# Editing a minibinder against a Bacillales protein

The target was a type 1 periplasmic binding fold superfamily protein from Bacillales.

Target sequence: MKHTWIISLTSLLFILTACAPEAEIGHIEEETEIFLFSEGGDASISLNALMNNQSERPSDELILHLEVNDEEARDLFSEPELLTESEDETFAIGGGERFMVSETYLLDEAPEDPETLSGVIDGVIINEDGEEVYRFTFDQVEEA

Starting minibinder, 63 residues: RRAASIRFRLPEGDDFPLELAEQFLQAIPQTSDRRHRRFYFAQYQHLLRRYEERRAEEERRRQ

The predicted pose of the binder on its target:
Amino acid sequence: MKHTWIISLTSLLFILTACAPEAEIGHIEEETEIFLFSEGGDASISLNALMNNQSERPSDELILHLEVNDEEARDLFSEPELLTESEDETFAIGGGERFMVSETYLLDEAPEDPETLSGVIDGVIINEDGEEVYRFTFDQVEEA
Amino acid sequence: RRAASIRFRLPEGDDFPLELAEQFLQAIPQTSDRRHRRFYFAQYQHLLRRYEERRAEEERRRQ
């Protein structure tokens, strides 16, 4: 009777060690950028992010949340919550795969110096439980 | 206000600029908003430039 439970504890230890590690979410800096376009009084900003999963395990469903971390940069947008992404646009990144997100927003006006946009927007990757699993910053600024 | 949202997997390979550029190109005829067409075309041109720059850099490394 008692010896059968010892075997069960050993099996439980193997189960715990067999649990796959969590997905390793990251991004590719070279392909992550802010693209600013302005012409004839019209302006837009595009946030291009190439994310990856460096593990062999597929990720859970994820949400990319875009945060403006600079109050002066917030003045460029007509509605700050426009940078809060829709929760119904979840995605998963397969093991060893990459995932592209490109979001384009209208601006009330073009910034006088586009380089002031460098580092003012964070990409926050959140799982369905609301936990932050990865965070990066949009450092590269390109204009047309 | 959000003017575009584009999302796709890149399981393997390195054609991200071309795939995103194609998405913006395909969006142009689907909208009647003149400002959106300008934004999409600007993105398309930007991404093609990035792709061409990457190809040129790769060729230089082979030499």
């Amino acid at each position: 009777m008692k010896h059968t439970w010892i075997i069960s504890l050993t099996s439980l230890l193997f189960i715990l060690t067999a649990c796959a590690p969590e997905a390793e979410i990251g991004h590719i800096e070279e392909e992550t950028e802010i693209f600013l376009f302005s012409e004839g009084g019209d302006a837009s900003i595009s946030l291009n992010a190439l994310m990856n999963n460096q593990s062999e395990r597929p990720s859970d469903e994820l949400i990319l949340h875009l945060e403006v971390n600079d109050e002066e940069a917030r003045d460029l947008f007509s509605e700050p919550e426009l940078l809060t992404e829709s929760e119904d646009e979840t995605f998963a990144i397969g093991g060893g795969e990459r995932f592209m997100v490109s979001e384009t927003y209208l601006l009330d006006e073009a910034p006088e110096d586009p380089e002031t946009l460098s580092g003012v927007i964070d990409g926050v990757i959140i799982n369905e439980d609301g936990e932050e699993v990865y965070r990066f910053t949009f450092d590269q600024v390109e204009e047309a | 206000r959000r003017a575009a949202s584009i999302r796709f997997r890149l399981p393997e390979g390195d054609d991200f600029p071309l795939e995103l550029a194609e998405q913006f190109l395909q969006a142009i005829p689907q909208t009647s908003d003149r400002r959106h067409r300008r934004f999409y075309f600007a993105q398309y041109q930007h991404l093609l430039r990035r792709y061409e720059e990457r190809r040129a850099e790769e060729e230089r490394r082979r030499q």

The site combined an exposed strand edge with a sheet face bordered by acidic residues. The binder's strand paired with the target's backbone from Arg98 to Leu106, passing Glu89 and Glu103. Its first helix touched target Met100 and Ser102, while its second crossed target Phe35 and Phe37 and formed salt bridges with Glu31, Glu33 and Asp42.

All structures and binding effects described here were computed, not measured.

## Mutant 1: R1G

Binder Arg1, at the tip of the N-terminal loop, made a backbone hydrogen bond with target Leu106. With glycine there, predicted affinity rose, and this mutant became the current lead. The Gly1 backbone bonded to target Glu79 instead, suggesting that a more flexible terminus could settle against that loop.

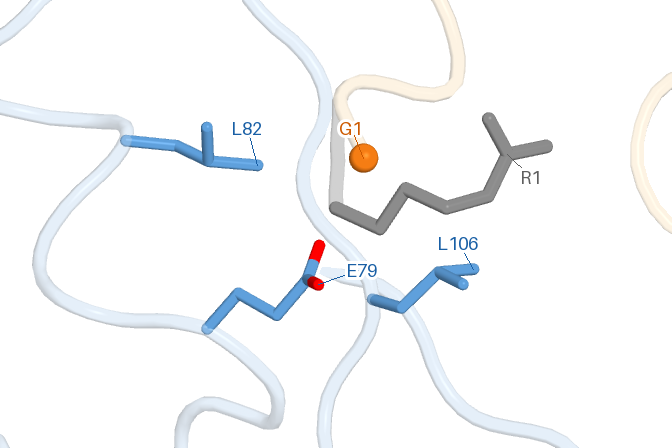
R1G near target Glu79, Leu82 and Leu106, with the old side chain gray, the new residue orange and target residues blue. The close-ups each come from a single predicted structure, whose polar contacts are dashed; some don't hold up in repeat predictions, and the text doesn't count them.

## Mutant 2: F8I and F24Q

Binder Phe8 paired with the backbone of target Met100 and packed against it, while Phe24, in the first helix, only grazed target Ser102 and Thr104. Predicted affinity fell sharply. Ile8 kept the backbone bond without the packing, and Gln24 made no lasting target contact. A branched side chain may have fitted poorly at position 8, or polar glutamine may have disturbed the binder's fold.

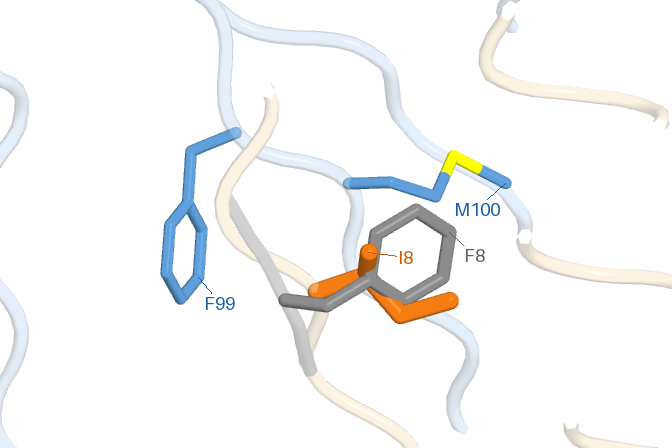
F8I beside target Phe99 and Met100.

## Mutant 3: L10V

Just beyond the binder's strand, Leu10 rested against target Leu50 and Arg98 and bonded to the Arg98 backbone. Valine left predicted affinity about the same, so the lead was retained. Val10 preserved those contacts and also touched target Phe99 and Met100. Either aliphatic residue seemed to suit this spot.

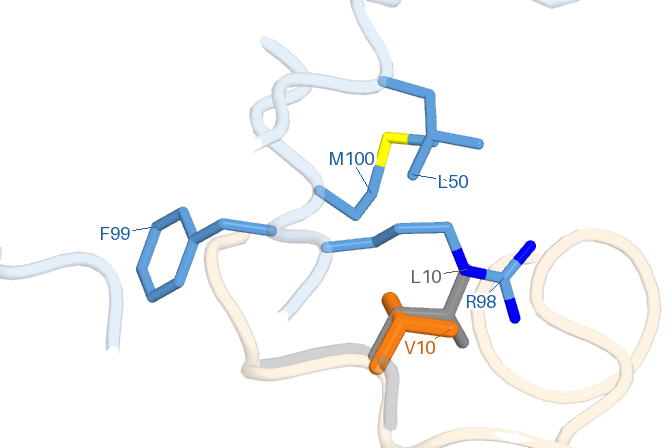
L10V among target Leu50, Arg98, Phe99 and Met100.

## Mutant 4: F8V and R35N

These edits replaced binder Phe8, which lay against target Met100, and second-helix Arg35, which lay against target Asp42. A large fall in predicted affinity followed. Val8 still bonded to and packed against Met100, but Asn35 hardly reached Asp42, and binder Phe39 lost its contact there too. Removing a positive charge near that acid could have been costly, as could branching at position 8.

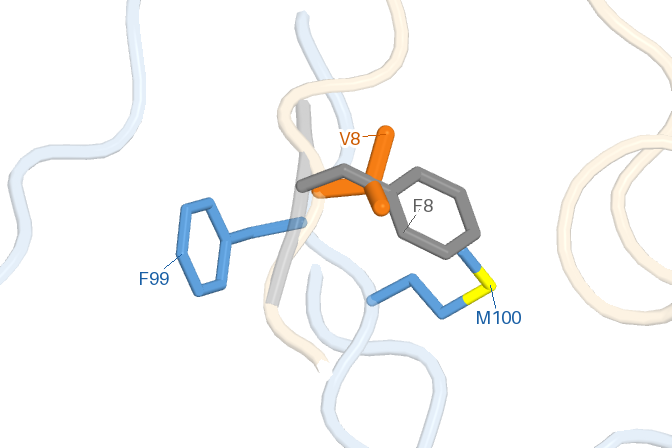
F8V next to target Phe99 and Met100.

## Mutant 5: E12R

This edit reversed the charge of binder Glu12, a loop residue that brushed target Arg98. Predicted affinity fell. Arg12 nevertheless gained a salt bridge to target Glu56 and packed against Gly96, so the contacts did not explain the loss.

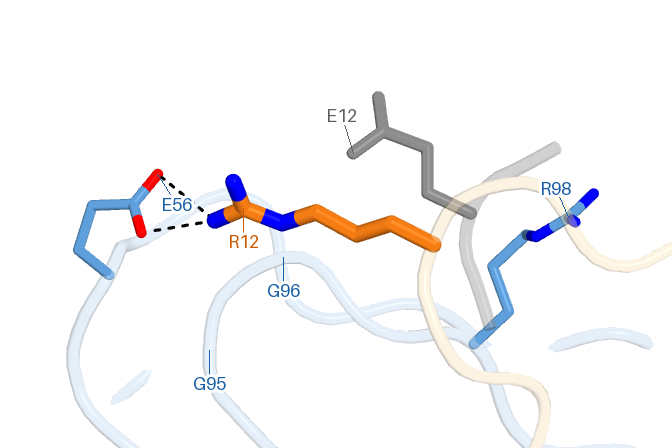
E12R with target Glu56, Gly95, Gly96 and Arg98.

## Mutant 6: S5Y and Q43L

On the binder's strand, Ser5 hydrogen-bonded to target Glu103; on its second helix, Gln43 touched target Phe35 and bonded to Ser46. Replacing both made predicted affinity fall steeply.

Tyr5 bonded to the target's Glu89 backbone and packed against Glu89, Val101 and Glu103, while Leu43 lay against Phe35 and Ser46. Both original hydrogen bonds disappeared, as did binder Arg7's salt bridge to Glu103. The added packing probably failed to repay these polar losses.

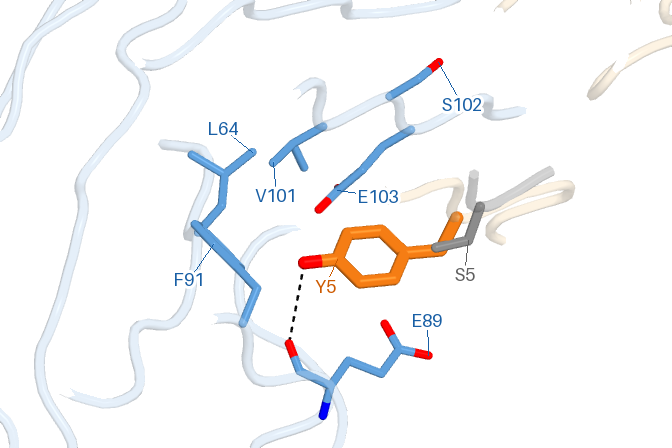
S5Y near target Glu89, Phe91, Val101 and Glu103.

## Mutant 7: R7P

Binder Arg7 formed salt bridges with target Glu89 and Glu103 and lay across Phe99 and Val101. With proline, predicted affinity fell far below that of the current lead. Pro7 only skimmed the target, and the backbone bond between binder Ala4 and target Thr104 was lost. Proline lacks both a charge and a backbone NH, so it likely distorted the strand as well as removing the salt bridges.

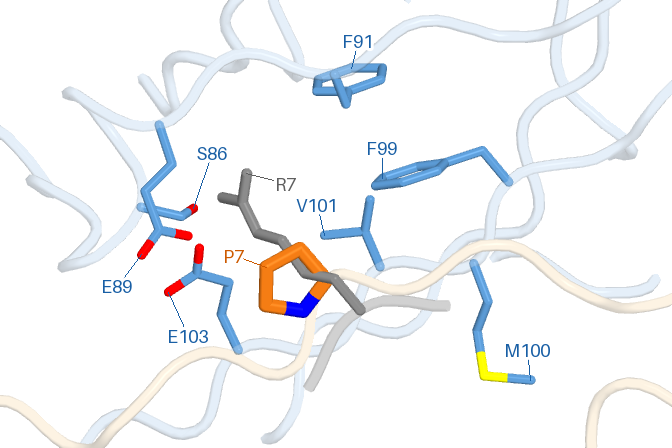
R7P facing target Glu89, Phe99, Val101 and Glu103.

## Mutant 8: S5T and L20K

Binder Ser5 bonded to target Glu103, and Leu20, in the first helix, sat against target Ser102. This pair of edits produced a large fall in predicted affinity. Thr5 kept the hydrogen bond, while Lys20 left Ser102 for target Met100 and a salt bridge with Glu31. Putting a charge in a packed position may have been the problem, although neither edit was tested alone.

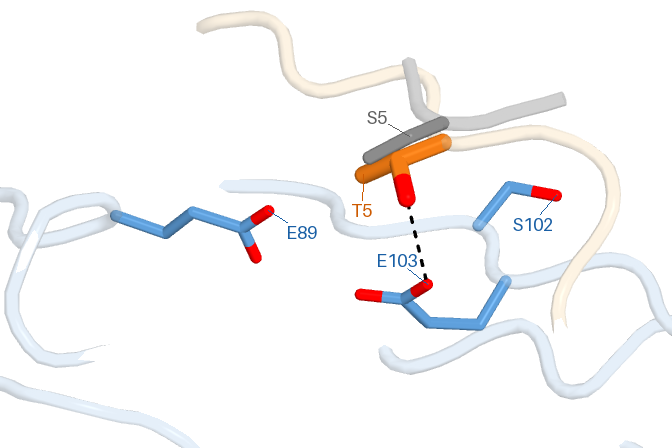
S5T beside target Glu89, Ser102 and Glu103.

## Mutant 9: R50W and R54K

In the binder's second helix, Arg50 formed salt bridges with target Glu31 and Glu33 and bonded to the Glu30 backbone; Arg54 also paired with Glu31. Predicted affinity held roughly steady, and the edits were not kept. Trp50 packed against both Glu31 and Glu33, while Lys54 preserved its salt bridge. Broad aromatic contact may have offset the lost charge pairing.

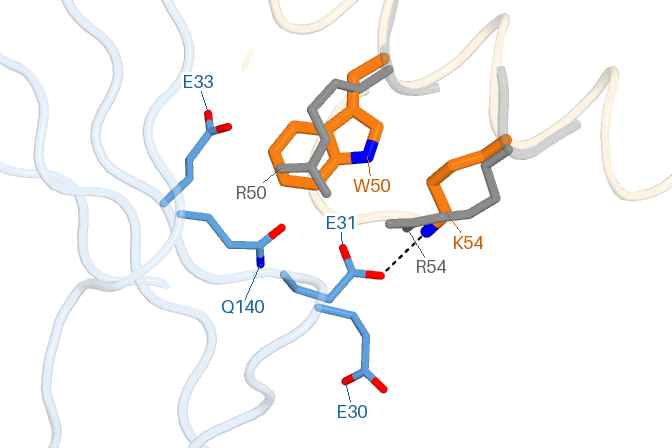
R50W and R54K with target Glu30, Glu31, Glu33 and Gln140.

## Mutant 10: S5R and R50K

Binder Ser5 offered target Glu103 a hydrogen bond, while Arg50 engaged target Glu30, Glu31 and Glu33. Predicted affinity rose, and both edits joined R1G in the current lead.

Arg5 formed salt bridges with target Glu89 and Glu103 and reached the Glu85 backbone. Binder Arg2 gave up its bridges to Glu89 and Glu103 and bonded to the target's Leu82 backbone, and binder Arg7 lost its Glu89 bridge. Lys50 retained only the Glu33 bridge. A long, positive side chain in the acidic patch was a plausible source of the gain, but S5R was not isolated.

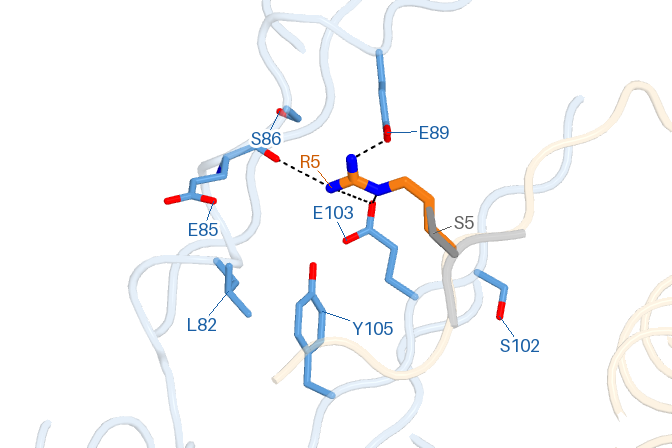
S5R among target Leu82, Glu85, Glu89 and Glu103.

## Mutant 11: I6V and L47M

Binder Ile6 paired with the backbone of target Ser102, whereas second-helix Leu47 had no persistent target contact. The mutant's predicted affinity fell. Val6 kept the pairing and Met47 grazed target Glu33 and Asn48, but binder Leu10 and Pro11 lost contacts with target Leu50 and Arg98, respectively. Altered packing within the binder may have shifted that loop.

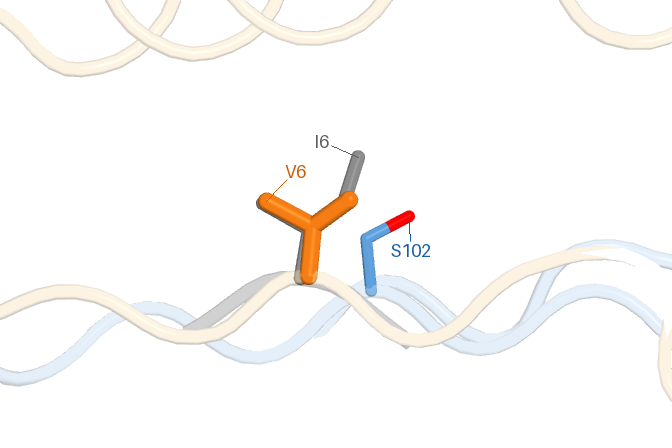
I6V opposite target Ser102.

## Mutant 12: L10V and F39V

Binder Leu10 touched target Leu50 and Arg98, and second-helix Phe39 spread over target Phe37, Asp42, Ala43, Ser44 and Leu106. Predicted affinity was essentially unchanged, and the current lead stayed. Val10 again added target Phe99 and Met100, while Val39 reached only Phe37 and Ser44. The large ring appeared dispensable, at least alongside Val10.

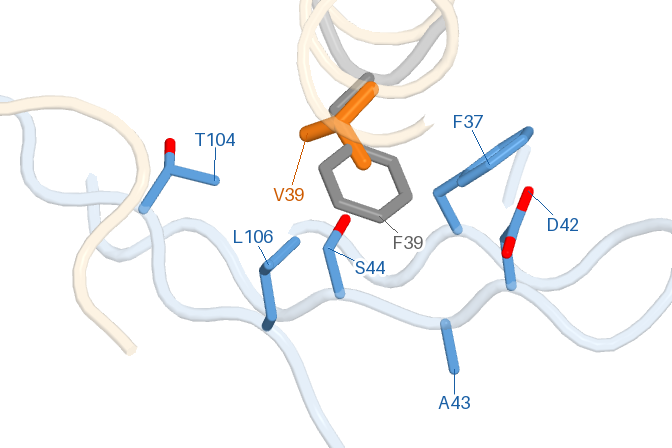
F39V over target Phe37, Asp42, Ala43, Ser44 and Leu106.

## Mutant 13: E12R

Binder Glu12, still in light contact with target Arg98, was changed to arginine in the updated lead. Once more, predicted affinity fell. This time Arg12 merely brushed target Gly96. Both results would fit a preference for negative charge near Arg98, though no steady contact established this.

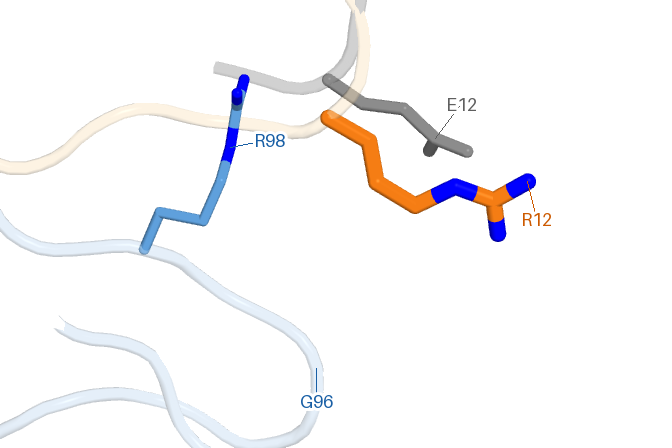
E12R near target Gly96 and Arg98.

## Mutant 14: F8G and D14E

Binder Phe8 packed against and paired with target Met100, while loop residue Asp14 bonded through its backbone to target Arg98. Together the edits raised predicted affinity, and both were carried forward.

Gly8 and Glu14 preserved the backbone bonds. With the ring gone, binder Leu10 reached target Met100, and binder Phe16 reached target Ala49 and Leu50. Glycine may have let these neighbors settle in a way that phenylalanine, isoleucine and valine did not.

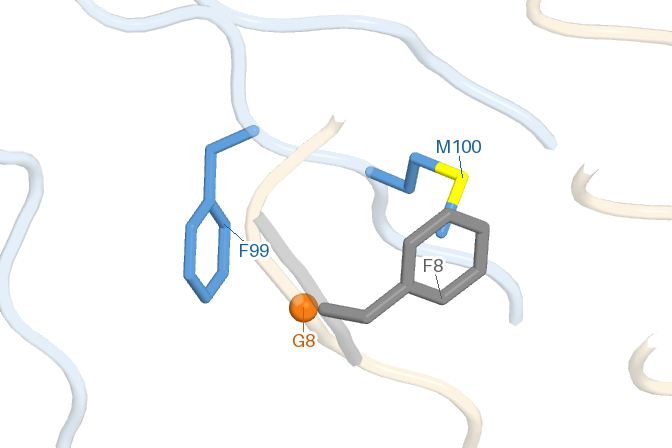
F8G alongside target Phe99 and Met100.

## Mutant 15: G8F

Binder Gly8, which met target Met100 only through a backbone bond, was returned to phenylalanine while Glu14 remained. Predicted affinity fell. The ring regained its Met100 packing, but binder Leu10 lost Met100 and binder Phe16 lost target Ala49. This reversal isolated a contribution from glycine and supported the idea that the ring obstructed its neighbors.

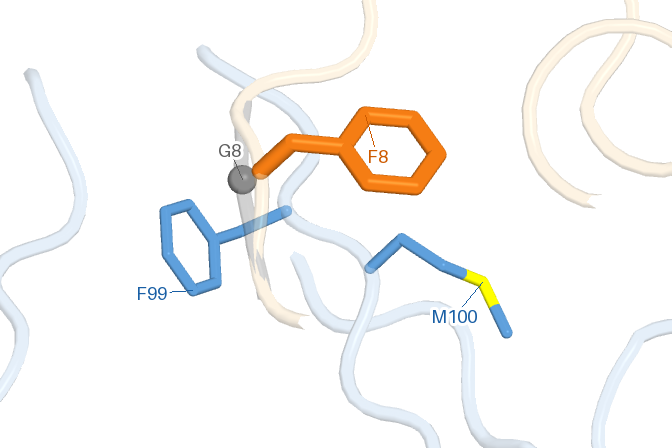
G8F alongside target Phe99 and Met100.

## Mutant 16: A4S

In the binder's strand, Ala4 paired with the backbone of target Thr104. Serine made no appreciable difference to predicted affinity and was not adopted. Its hydroxyl added a hydrogen bond to Thr104, perhaps worth no more than the bonds to water it replaced.

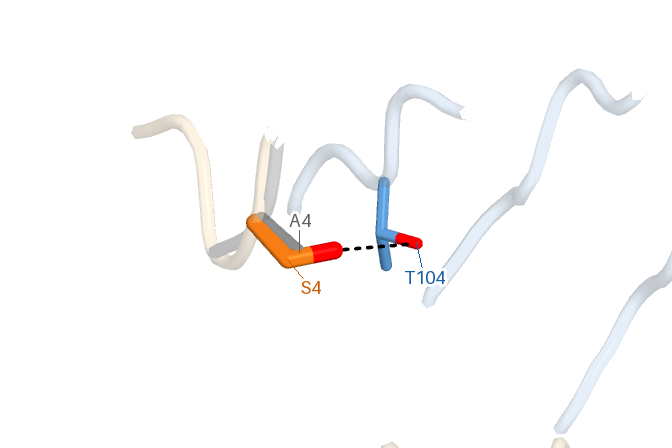
A4S opposite target Thr104.

## Mutant 17: R2Y and R5E

Binder Arg2 bonded to the target backbone at Leu82 and Glu85 and rested on Tyr105, while Arg5 bridged target Glu89 and Glu103. Predicted affinity fell when both were replaced. Tyr2 kept only the Tyr105 packing, and Glu5 placed a negative charge beside Glu89 and Glu103. Repulsion and lost hydrogen bonds could each have contributed.

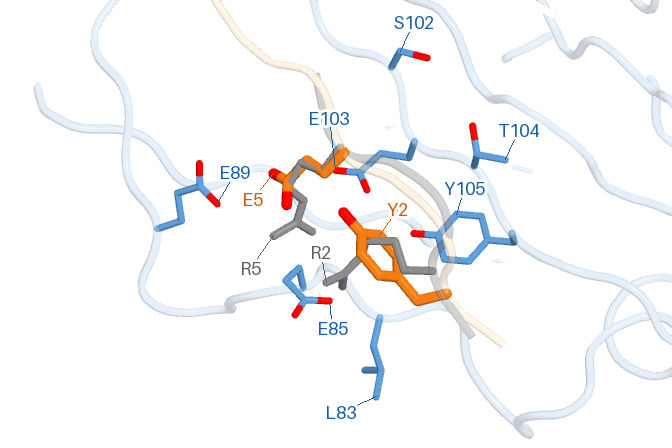
R5E and R2Y near target Glu85, Glu89, Glu103 and Tyr105.

## The final design

Mutant 14 was the best overall. It carried R1G, S5R, F8G, D14E and R50K, and its predicted affinity was far above that of the starting design, with a confidently modelled interface.

Final sequence: GRAARIRGRLPEGEDFPLELAEQFLQAIPQTSDRRHRRFYFAQYQHLLRKYEERRAEEERRRQ

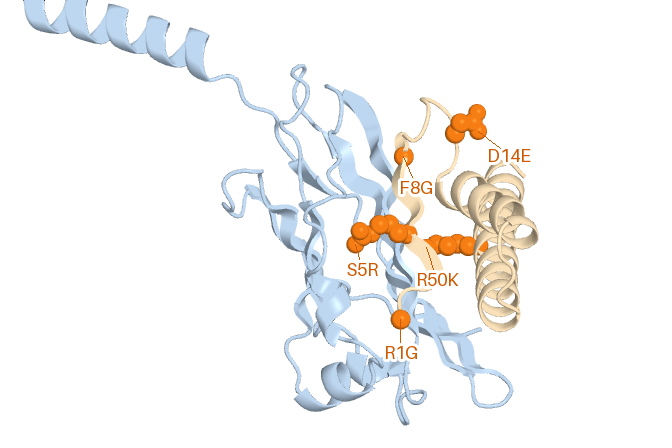
The final complex, with the target pale blue, the binder pale orange and side chains that differ from the start as orange spheres.

## What this target wants from a binder

The predictions favored an intact binder strand paired along target Arg98 to Leu106, with arginines at binder positions 2, 5 and 7 facing the acidic region around target Glu85, Glu89 and Glu103. They favored glycine at binder positions 1 and 8, the latter apparently leaving room for Phe16 and an aliphatic residue at position 10.

The binder's helices supplied the rest: Leu20 against target Ser102, hydrophobic Phe39 over target Phe37, polar Gln43 at target Ser46 and Asn48, and basic residues near target Glu31, Glu33 and Asp42. Positions 39 and 50 tolerated quite different side chains in paired edits.

The predictions disfavored proline at binder position 7, arginine at 12 and phenylalanine at 8. Less certainly, because the edits came in pairs, they argued against an acid at 5, branched residues at 8, lysine at 20 and leucine at 43. Added contacts alone did not reliably raise predicted affinity.